Client: The target is a RING-type E3 ubiquitin transferase from Emiliania huxleyi: PELLEQLQCPLSLDFMKDPVMAASGQTYERAAIEKWLAMGKRTDPMSGQQLEHTDLVPNVLVRSL

My starting antibody Fv, with the heavy (HC) and light (LC) chains each numbered sequentially, is: VH: QVQLVQSGAEVKKPGSSVKVSCKASGGTIALHQISWVRQAPGQGLEWMGWINAFMGKTNYAQKFQGRVIITADESSNTAYMELNSLKSEDTAVYYCAKLGREPGSGGGNYAIGGNDIWGQGTMVTVSS VL: DIVLTQTPLSLPVSLGDQASISCRSSQSLLHSNGYNYLHWYLQKPGQSPKLLIYKASNRASGVPDRFSGSGSGTDFTLKISRVEAEDLGVYFCSQQYVRSSATFGAGTKLELK

In silico complex, binder last:
Amino acid sequence: PELLEQLQCPLSLDFMKDPVMAASGQTYERAAIEKWLAMGKRTDPMSGQQLEHTDLVPNVLVRSL
Amino acid sequence: QVQLVQSGAEVKKPGSSVKVSCKASGGTIALHQISWVRQAPGQGLEWMGWINAFMGKTNYAQKFQGRVIITADESSNTAYMELNSLKSEDTAVYYCAKLGREPGSGGGNYAIGGNDIWGQGTMVTVSS
Amino acid sequence: DIVLTQTPLSLPVSLGDQASISCRSSQSLLHSNGYNYLHWYLQKPGQSPKLLIYKASNRASGVPDRFSGSGSGTDFTLKISRVEAEDLGVYFCSQQYVRSSATFGAGTKLELK
């Protein structure tokens, strides 16, 4: 049950189909975090941490669940 | 910590509309799911709907569909609930509330399903 | 719509008593993720509701351990092991899965005998 909670995107509140990790180390649904970045935002939406870059890395572990 | 502060009490005539505001501090309102819940005098709690402004989604209770409009303004960090075609039965205290979250492993935050932060309530009285 | 039925509607107690409040749902609240999306709130006179228990059995931040929730599926219980004066008020159960609609029970008034 705890692992299933890891599958929810903090922004969309929905099951992640394409989980990606932001520079902050936080994992989001790709479409949701891409929308945030497309608005010109450069902070982590949940923590407020400044992002060092905007590259998004697939989270293979979360995706395999 | 997020706090929600609502606009002041209102007295309205039947047939008019009311727009109640819910201003957030300590967080960004557009990133949260904000529900509106009302309570008529001496009665229980009645869910009206919610908004998730960032995701562009709303959900309205069937009873209020067509009469309620829930919005959010990112620049003022404020959510709004507008109820149209007011009737005496709409006399109630109107609350805004934020969906709660808890940290999870892997750096995510998970919705808990319940509302953990509530505004102070706004009394709306509808009378002729 | 999911109907929540609370019993009793009024629960007179003495301070120090154990109190038990029931909430029964017209449909199972057990989600496929293994959690029951049933929550409990306390509303003290003149105040906003306060979340006590979420997902059937988890205490919200700052809630004393004398409060406990249990149950699964359609039948849920809130217990208070030793009622204190600050616990008096109306208790509501509520169902809501994250992005779903929500409903509330009619409330149970916990009051002094």
């Amino acid at each position: 049950p705890e692992l299933l909670e890891q599958l929810q995107c903090p922004l969309s509140l929905d099951f992640m189909k394409d989980p990606v990790m932001a520079a902050s180390g936080q994992t989001y649904e790709r479409a949701a975090i891409e929308k945030w970045l497309a608005m010109g935002k450069r902070t982590d939406p949940m923590s407020g941490q400044q992002l060092e870059h905007t590259d998004l890395v697939p989270n293979v572990l979360v995706r395999s669940l | 910590q997020v706090q929600l502060v609502q606009s002041g009490a209102e007295v309205k005539k039947p047939g008019s509309s009311v727009k109640v505001s819910c201003k957030a501090s300590g967080g960004t309102i557009a990133l949260h799911q904000i529900s509106w819940v009302r309570q008529a005098p001496g009665q229980g709690l009645e869910w009206m709907g919610w908004i998730n402004a960032f995701m562009g989604k709303t959900n309205y209770a069937q009873k209020f569909q067509g009469r309620v409009i829930i919005t959010a303004d990112e620049s003022s960090n404020t959510a709004y609930m507008e109820l149209n075609s007011l009737k005496s039965e709409d006399t109630a205290v109107y609350y805004c509330a934020k969906l709660g979250r808890e940290p999870g492993s892997g750096g995510g935050n998970y919705a808990i399903g319940g509302n953990d932060i509530w505004g102070q309530g706004t009394m709306v009285t509808v009378s002729s | 719509d999911i109907v929540l039925t609370q019993t009793p509607l009024s629960l007179p107690v003495s301070l120090g008593d154990q109190a038990s409040i029931s909430c029964r749902s017209s449909q199972s609240l057990l989600h496929s993720n293994g959690y029951n999306y049933l929550h409990w709130y306390l509303q003290k006179p003149g105040q906003s509701p306060k979340l006590l228990i979420y997902k059937a059995s988890n205490r919200a931040s700052g809630v004393p351990d004398r409060f406990s929730g249990s149950g699964s599926g359609t039948d849920f219980t809130l217990k208070i092991s030793r009622v204190e004066a600050e616990d008096l008020g109306v208790y509501f159960c509520s169902q809501q899965y994250v992005r779903s609609s929500a409903t509330f029970g009619a409330g149970t008034k916990l009051e002094l005998k």

Consultant: All the structures and binding outcomes here are computational estimates, and none has been measured.

Client: What happens with HC F54M in CDR-H2 and HC R101W in CDR-H3?

Consultant: The pair is predicted to be very harmful. Originally, HC F54 rests against target L11, K35, W36 and M39, while HC R101 hydrogen-bonds to the backbone of target P10 and touches M46. The variant cannot be placed reliably on the target, so its contacts are unknown. The starting design remains the template.

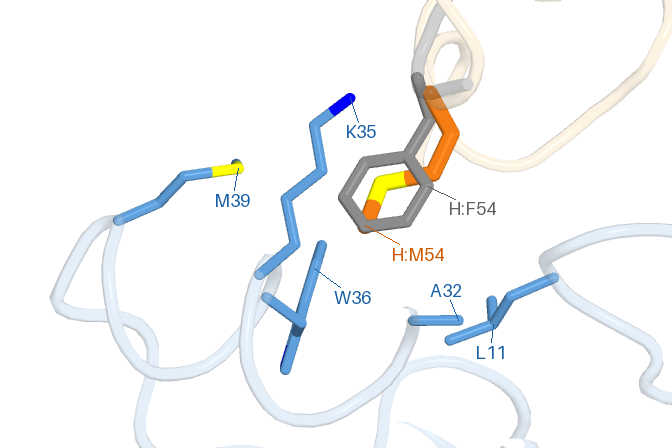
HC F54M near target L11, K35, W36 and M39, with the old side chain gray, the new one orange and target residues blue. These views use one predicted model apiece and draw its polar contacts as dashes; the discussion ignores those that don't recur across predictions.

Client: How about HC L31R in CDR-H1, with HC R101H and N109I in CDR-H3?

Consultant: That variant ranks lower. HC L31 lies against target W36 and P45; arginine leaves W36 and hydrogen-bonds to the backbone of P45 and M46. HC H101 loses the bond to target P10, HC I109 makes only glancing contact, and the antibody repositions. The new bonds apparently don't repay the losses.

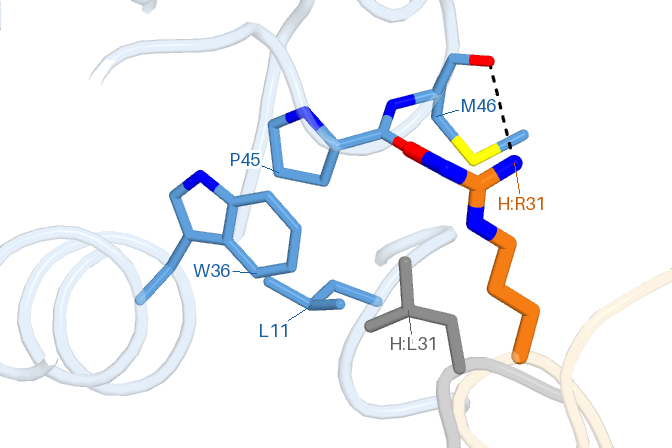
HC L31R with target W36, P45 and M46.

Client: And LC V98P alone, in CDR-L3?

Consultant: It is predicted to be helpful and becomes the template. Both side chains touch target L13, and LC R99 actually loses its hydrogen bond to that residue's backbone, so contacts don't explain the gain. Proline may steady the loop while keeping it nonpolar.

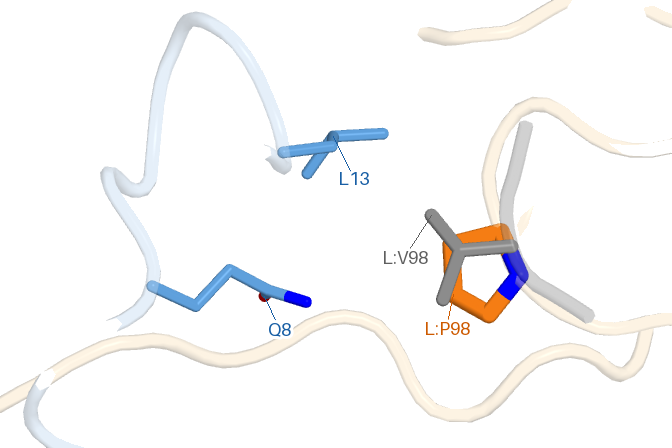
LC V98P beside target Q8 and L13.

Client: What if I combine HC L31F and F54V?

Consultant: The combination is computed to be strongly unfavorable. HC F31 touches target P45 and M46 but leaves W36. The shorter HC V54 keeps target L11 and K35 while losing W36 and M39. HC T28 picks up target W36, but that may be a poor substitute for two hydrophobic partners.

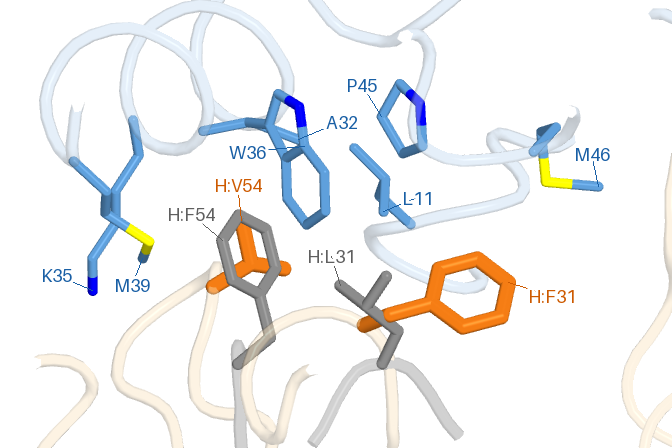
HC F54V and L31F among target L11, K35, W36, M39, P45 and M46.

Client: What does HC G107N do in CDR-H3?

Consultant: It ranks lower. The glycine only brushes target Q26, and asparagine merely grazes target T27, N59 and V62. With no firm contact gained there, the cost may lie in giving up glycine's backbone freedom.

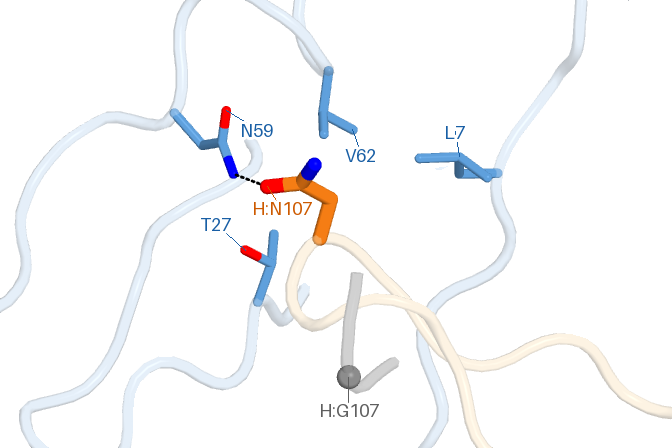
HC G107N near target T27, N59 and V62, with the old binder overlaid on the new pose.

Client: Suppose I make HC T28N in CDR-H1, with HC F54L and, in CDR-H3, G108F?

Consultant: This set is computed to be favorable, and it is the new template. HC N28 reaches target W36, where threonine had no lasting contact. HC L54 keeps target L11, K35 and W36, though it gives up M39 and a backbone hydrogen bond to K35. HC 108 goes from skimming target Q26 to laying a ring against Q6, T27 and V62. That extra buried surface plausibly helps, but no mutation can be credited alone.

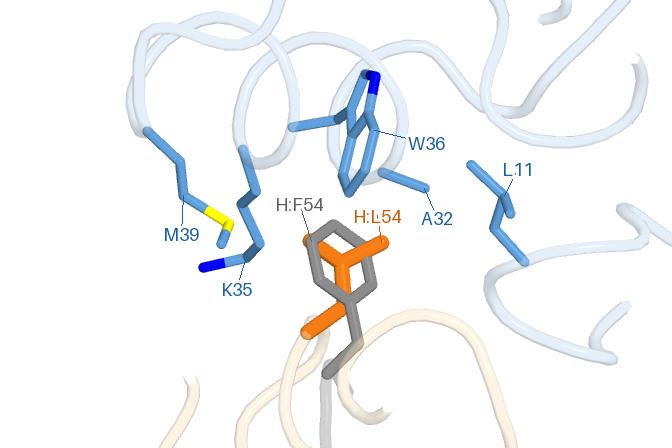
HC F54L with target L11, K35, W36 and M39.

Client: How does LC P98D fare?

Consultant: It is predicted to be harmful. Proline touches target L13, whereas aspartate finds no stable partner. LC Y97 also loses its hydrogen bond to target Q8. A charge probably suits this spot beside a leucine poorly, and the loop may loosen.

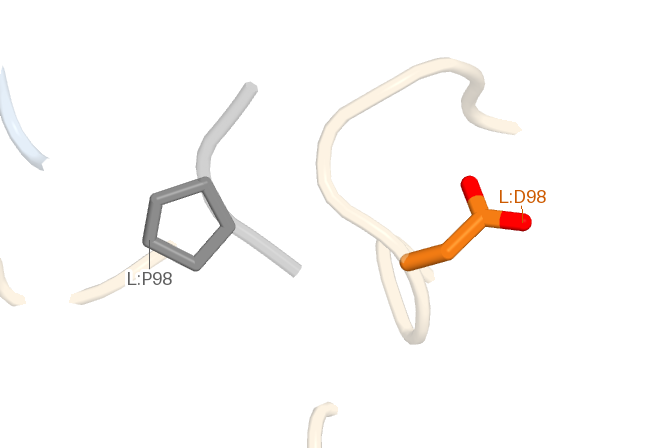
LC P98D, with the old binder overlaid on the new pose and no target residue close enough to draw.

Client: What about HC Q33K, in CDR-H1?

Consultant: That ranks far lower. Glutamine sits against target L13, but lysine hardly reaches it. The antibody moves, breaking the contacts of HC N28 with target W36 and HC F108 with target Q6. Burying a positive charge beside the leucine is probably costly.

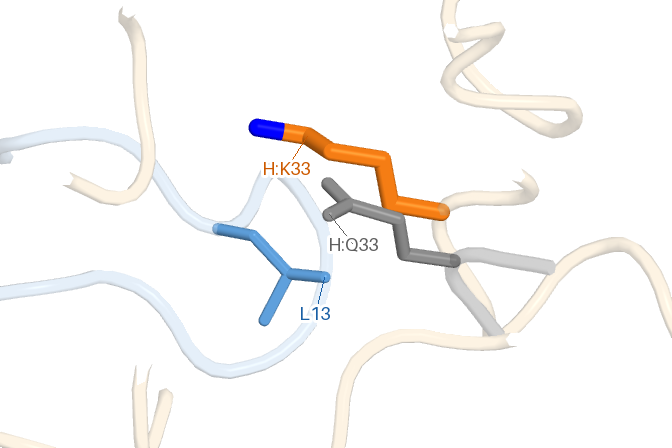
HC Q33K next to target L13.

Client: Could I use HC L54F with LC Y35F in CDR-L1 and LC R99H in CDR-L3?

Consultant: Together they are computed to be unfavorable. HC F54 regains target M39 and the backbone bond to K35, and LC F35 still touches target P1 and E5. LC H99 replaces arginine's salt bridge to target D14 with a hydrogen bond, while HC K57 takes up a bridge to D14. HC N28 also leaves target W36. Fuller contact at HC 54 is not enough here, though the cause remains unclear.

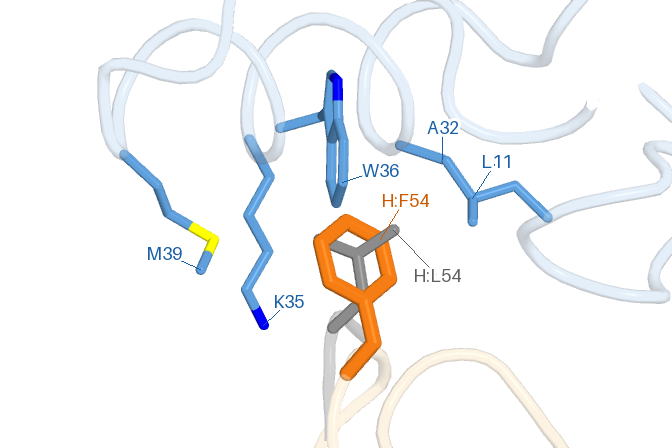
HC L54F among target L11, A32, K35, W36 and M39.

Client: And LC N33W, in CDR-L1?

Consultant: It is predicted to be harmless, with no real gain, so the template stands. Tryptophan keeps asparagine's contact with target L4 and adds Q8, but LC Y97 loses its hydrogen bond to target Q8. The two effects may cancel.

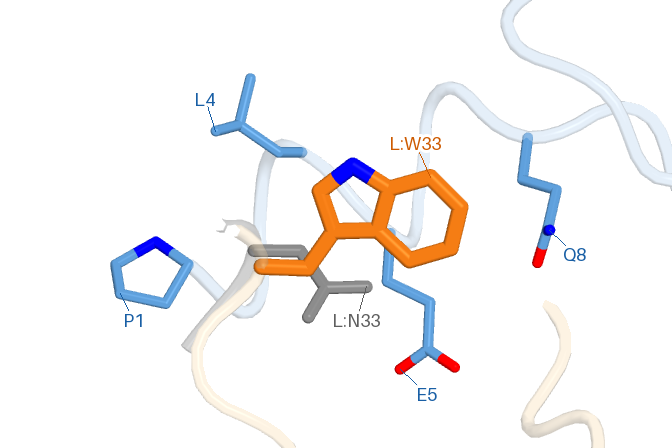
LC N33W with target L4, E5 and Q8.

Client: What comes of HC N109W with the CDR-L3 mutations LC Y97N and R99Y?

Consultant: The variant ranks lower. HC 109 moves from target Q6 to P10 and M46. LC N97 drops the hydrogen bond to target Q8; LC Y99 supplies one, but abandons target L13 and the salt bridge to D14. HC K57 again bridges to target D14, apparently without making up the difference.

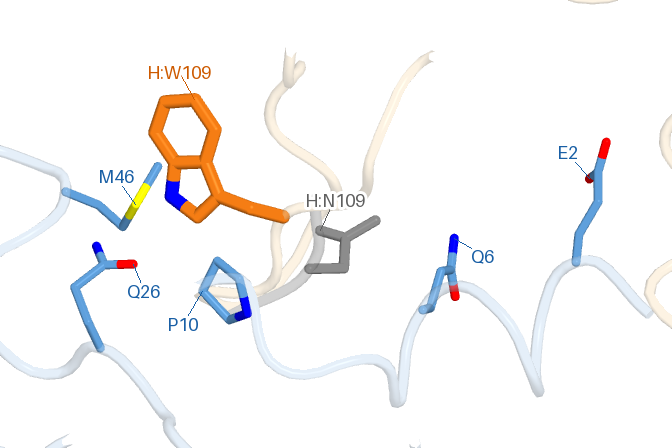
HC N109W near target Q6, P10 and M46.

Client: How about HC L31Y with HC G107D and Y110R in CDR-H3?

Consultant: A large drop in binding is predicted. HC Y110 covers target P10 and M46 and hydrogen-bonds to Q26; arginine turns instead to a salt bridge with target E5. HC D107 trades a backbone bond to target Q26 for one to P45, and HC Y31 leaves target P45 for M39 and K41. The whole antibody resettles, so the attractive new charge pair comes with a disrupted fit.

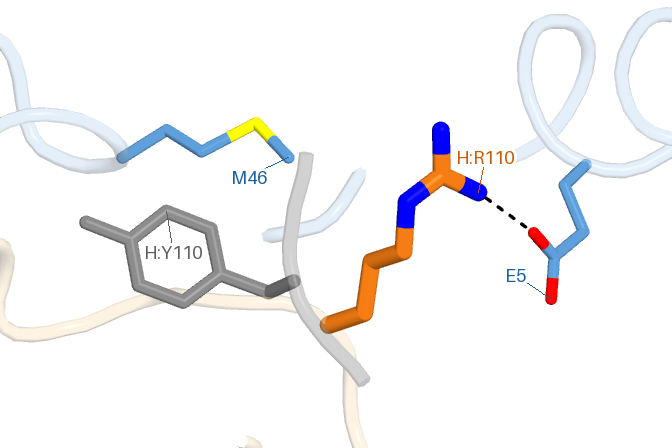
HC Y110R with target E5 and M46, with the old binder overlaid on the new pose.

Client: What about HC L99D and N109S, both in CDR-H3?

Consultant: They are computed to be unfavorable. HC D99 still touches target L13, but puts a carboxylate where two leucines met. HC S109 contacts target P10 instead of Q6. The charge is a plausible culprit, although the two effects can't be separated.

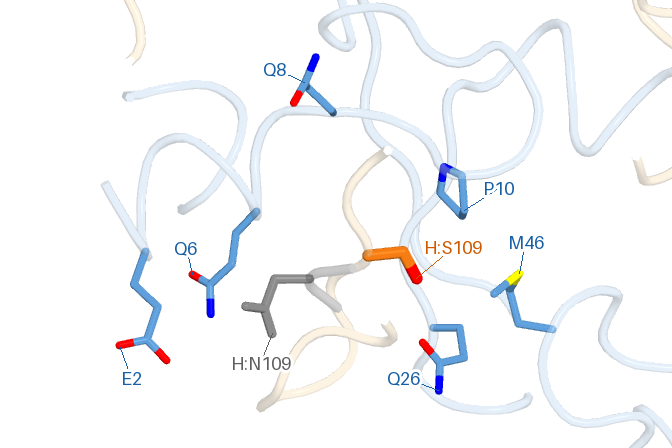
HC N109S near target Q6, Q8 and P10.

Client: And HC F108Y and I112P in CDR-H3, plus LC P98N?

Consultant: This set is predicted to be harmful. HC Y108 keeps target V62 but loses Q6 and T27. HC I112 touches target L13 and makes a backbone hydrogen bond to E5; proline, which has no backbone NH, loses both and meets Q8. LC N98 also lets go of target L13, so the cover over that leucine probably suffers.

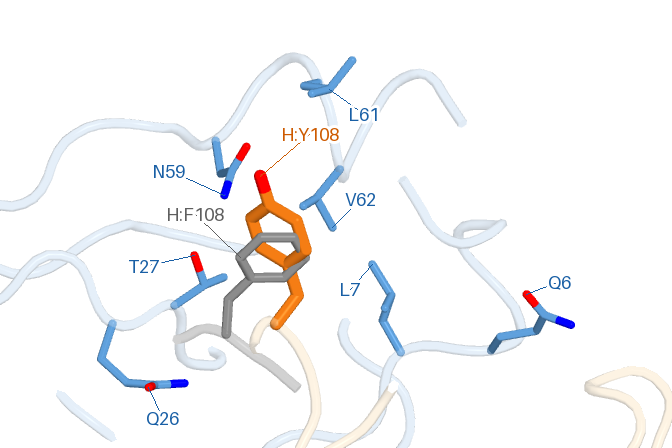
HC F108Y with target Q6, T27 and V62.

Client: How does HC L54M do with HC Y110H?

Consultant: It ranks much lower. HC M54 still reaches target L11 and W36 and adds M39. HC H110 leaves target P10, M46 and Q26 for E5 and Q6, while HC E102 ends up near the like-charged target E5. Losing the tyrosine's position may matter, but methionine at HC 54 has now appeared in two very poor variants.

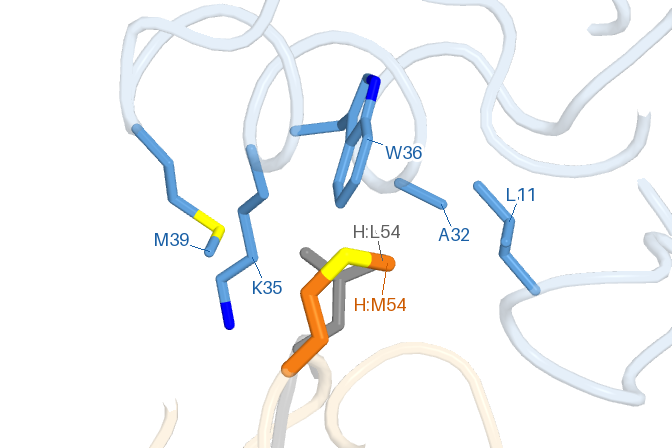
HC L54M with target L11, W36 and M39.

Client: What of HC A53Q in CDR-H2 with HC G104P in CDR-H3?

Consultant: The pair ranks higher and is carried forward as the template. Neither position holds a contact with the target before or after, and LC Y35 loses target P1, so contacts offer no explanation. Proline might preorganize the long loop, but the glutamine could equally be responsible.

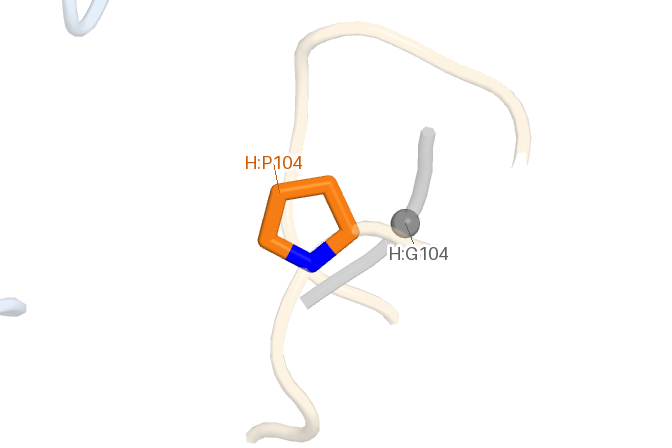
HC G104P, with no target residue near enough to draw.

Client: What happens with HC G107A and LC P98E?

Consultant: They are computed to be unfavorable. In this template, HC G107 lightly touches target Q6, and LC P98 grazes target Q8 and L13. Neither replacement keeps a contact, and HC F108 loses target Q6 while LC Y97 loses target Q8. Both original residues may serve mainly to shape their loops.

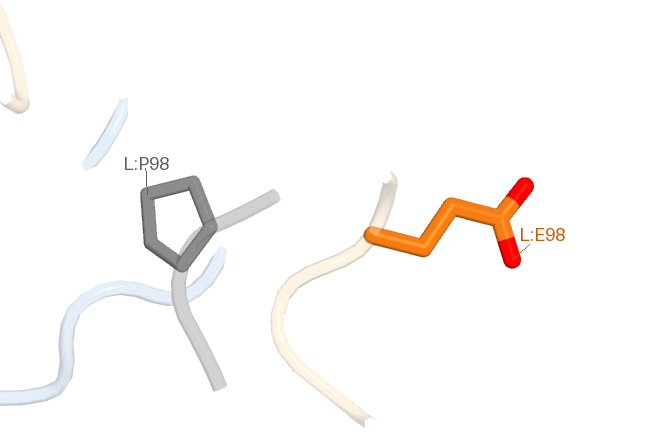
LC P98E, with the old binder overlaid on the new pose and no target residue within drawing range.

Client: And HC L31Y with LC Y35N?

Consultant: That is predicted to be very harmful. HC Y31 keeps target W36 and P45, adding L11 and a hydrogen bond to the P45 backbone. LC N35 still hydrogen-bonds to target E5 but has no ring to lay against it. That loss may contribute, as may extra bulk at HC 31, but the contacts hardly explain so large a drop.

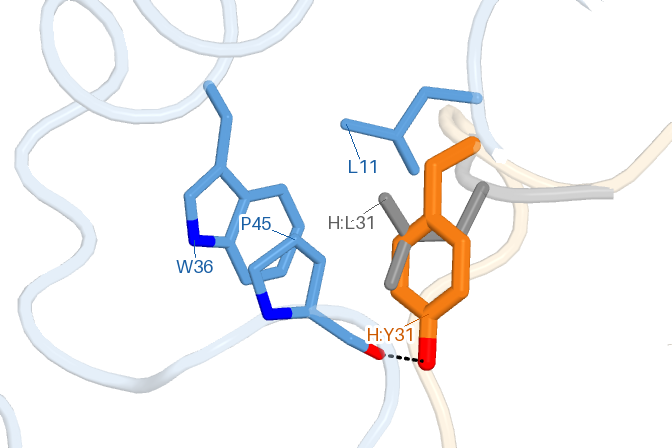
HC L31Y with target L11, W36 and P45.

Client: Which design comes out best overall?

Consultant: The one carrying HC T28N, A53Q, F54L, G104P and G108F with LC V98P. It ranks far higher than the start, and its interface is predicted with confidence: VH: QVQLVQSGAEVKKPGSSVKVSCKASGGNIALHQISWVRQAPGQGLEWMGWINQLMGKTNYAQKFQGRVIITADESSNTAYMELNSLKSEDTAVYYCAKLGREPPSGGFNYAIGGNDIWGQGTMVTVSS VL: DIVLTQTPLSLPVSLGDQASISCRSSQSLLHSNGYNYLHWYLQKPGQSPKLLIYKASNRASGVPDRFSGSGSGTDFTLKISRVEAEDLGVYFCSQQYPRSSATFGAGTKLELK

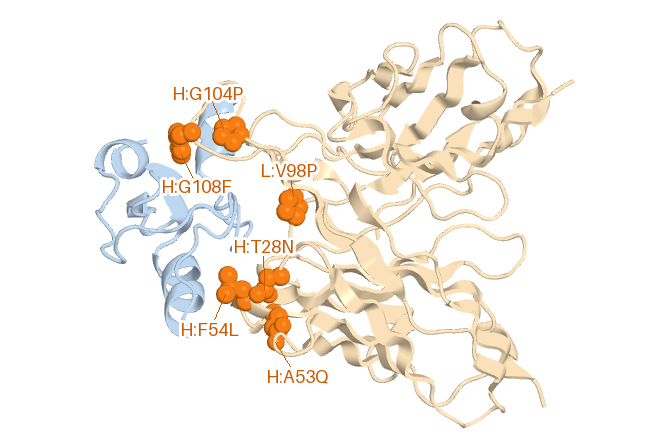
The final complex, with the target pale blue, the binder pale orange and side chains that differ from the start as orange spheres.

Client: So what does this target want from a binder?

Consultant: The predictions favor nonpolar cover over its exposed hydrophobic residues. Leucines at HC 31 and 54 flank target W36, with HC N28 alongside. Target L13 is met by uncharged HC Q33, L99 and I112. In CDR-H3, HC F108 covers target Q6 and V62, while HC Y110 and R101 cover target P10 and M46.

Polar partners complete the modelled fit. HC R101 and N109 hydrogen-bond to the target's backbone, LC K55 and Y35 engage target E5, LC Y97 bonds to target Q8, and LC R99 pairs with target D14. Proline at LC 98 and glycine at HC 107 are favored, perhaps for loop shape, and HC Q53 and P104 help as a pair.

The clearest things to avoid, from single mutations, are lysine at HC 33, aspartate at LC 98 and asparagine at HC 107. Combined variants also argue, less directly, against larger residues at HC 31, valine or methionine at HC 54, and replacing HC R101, HC Y110 or LC R99.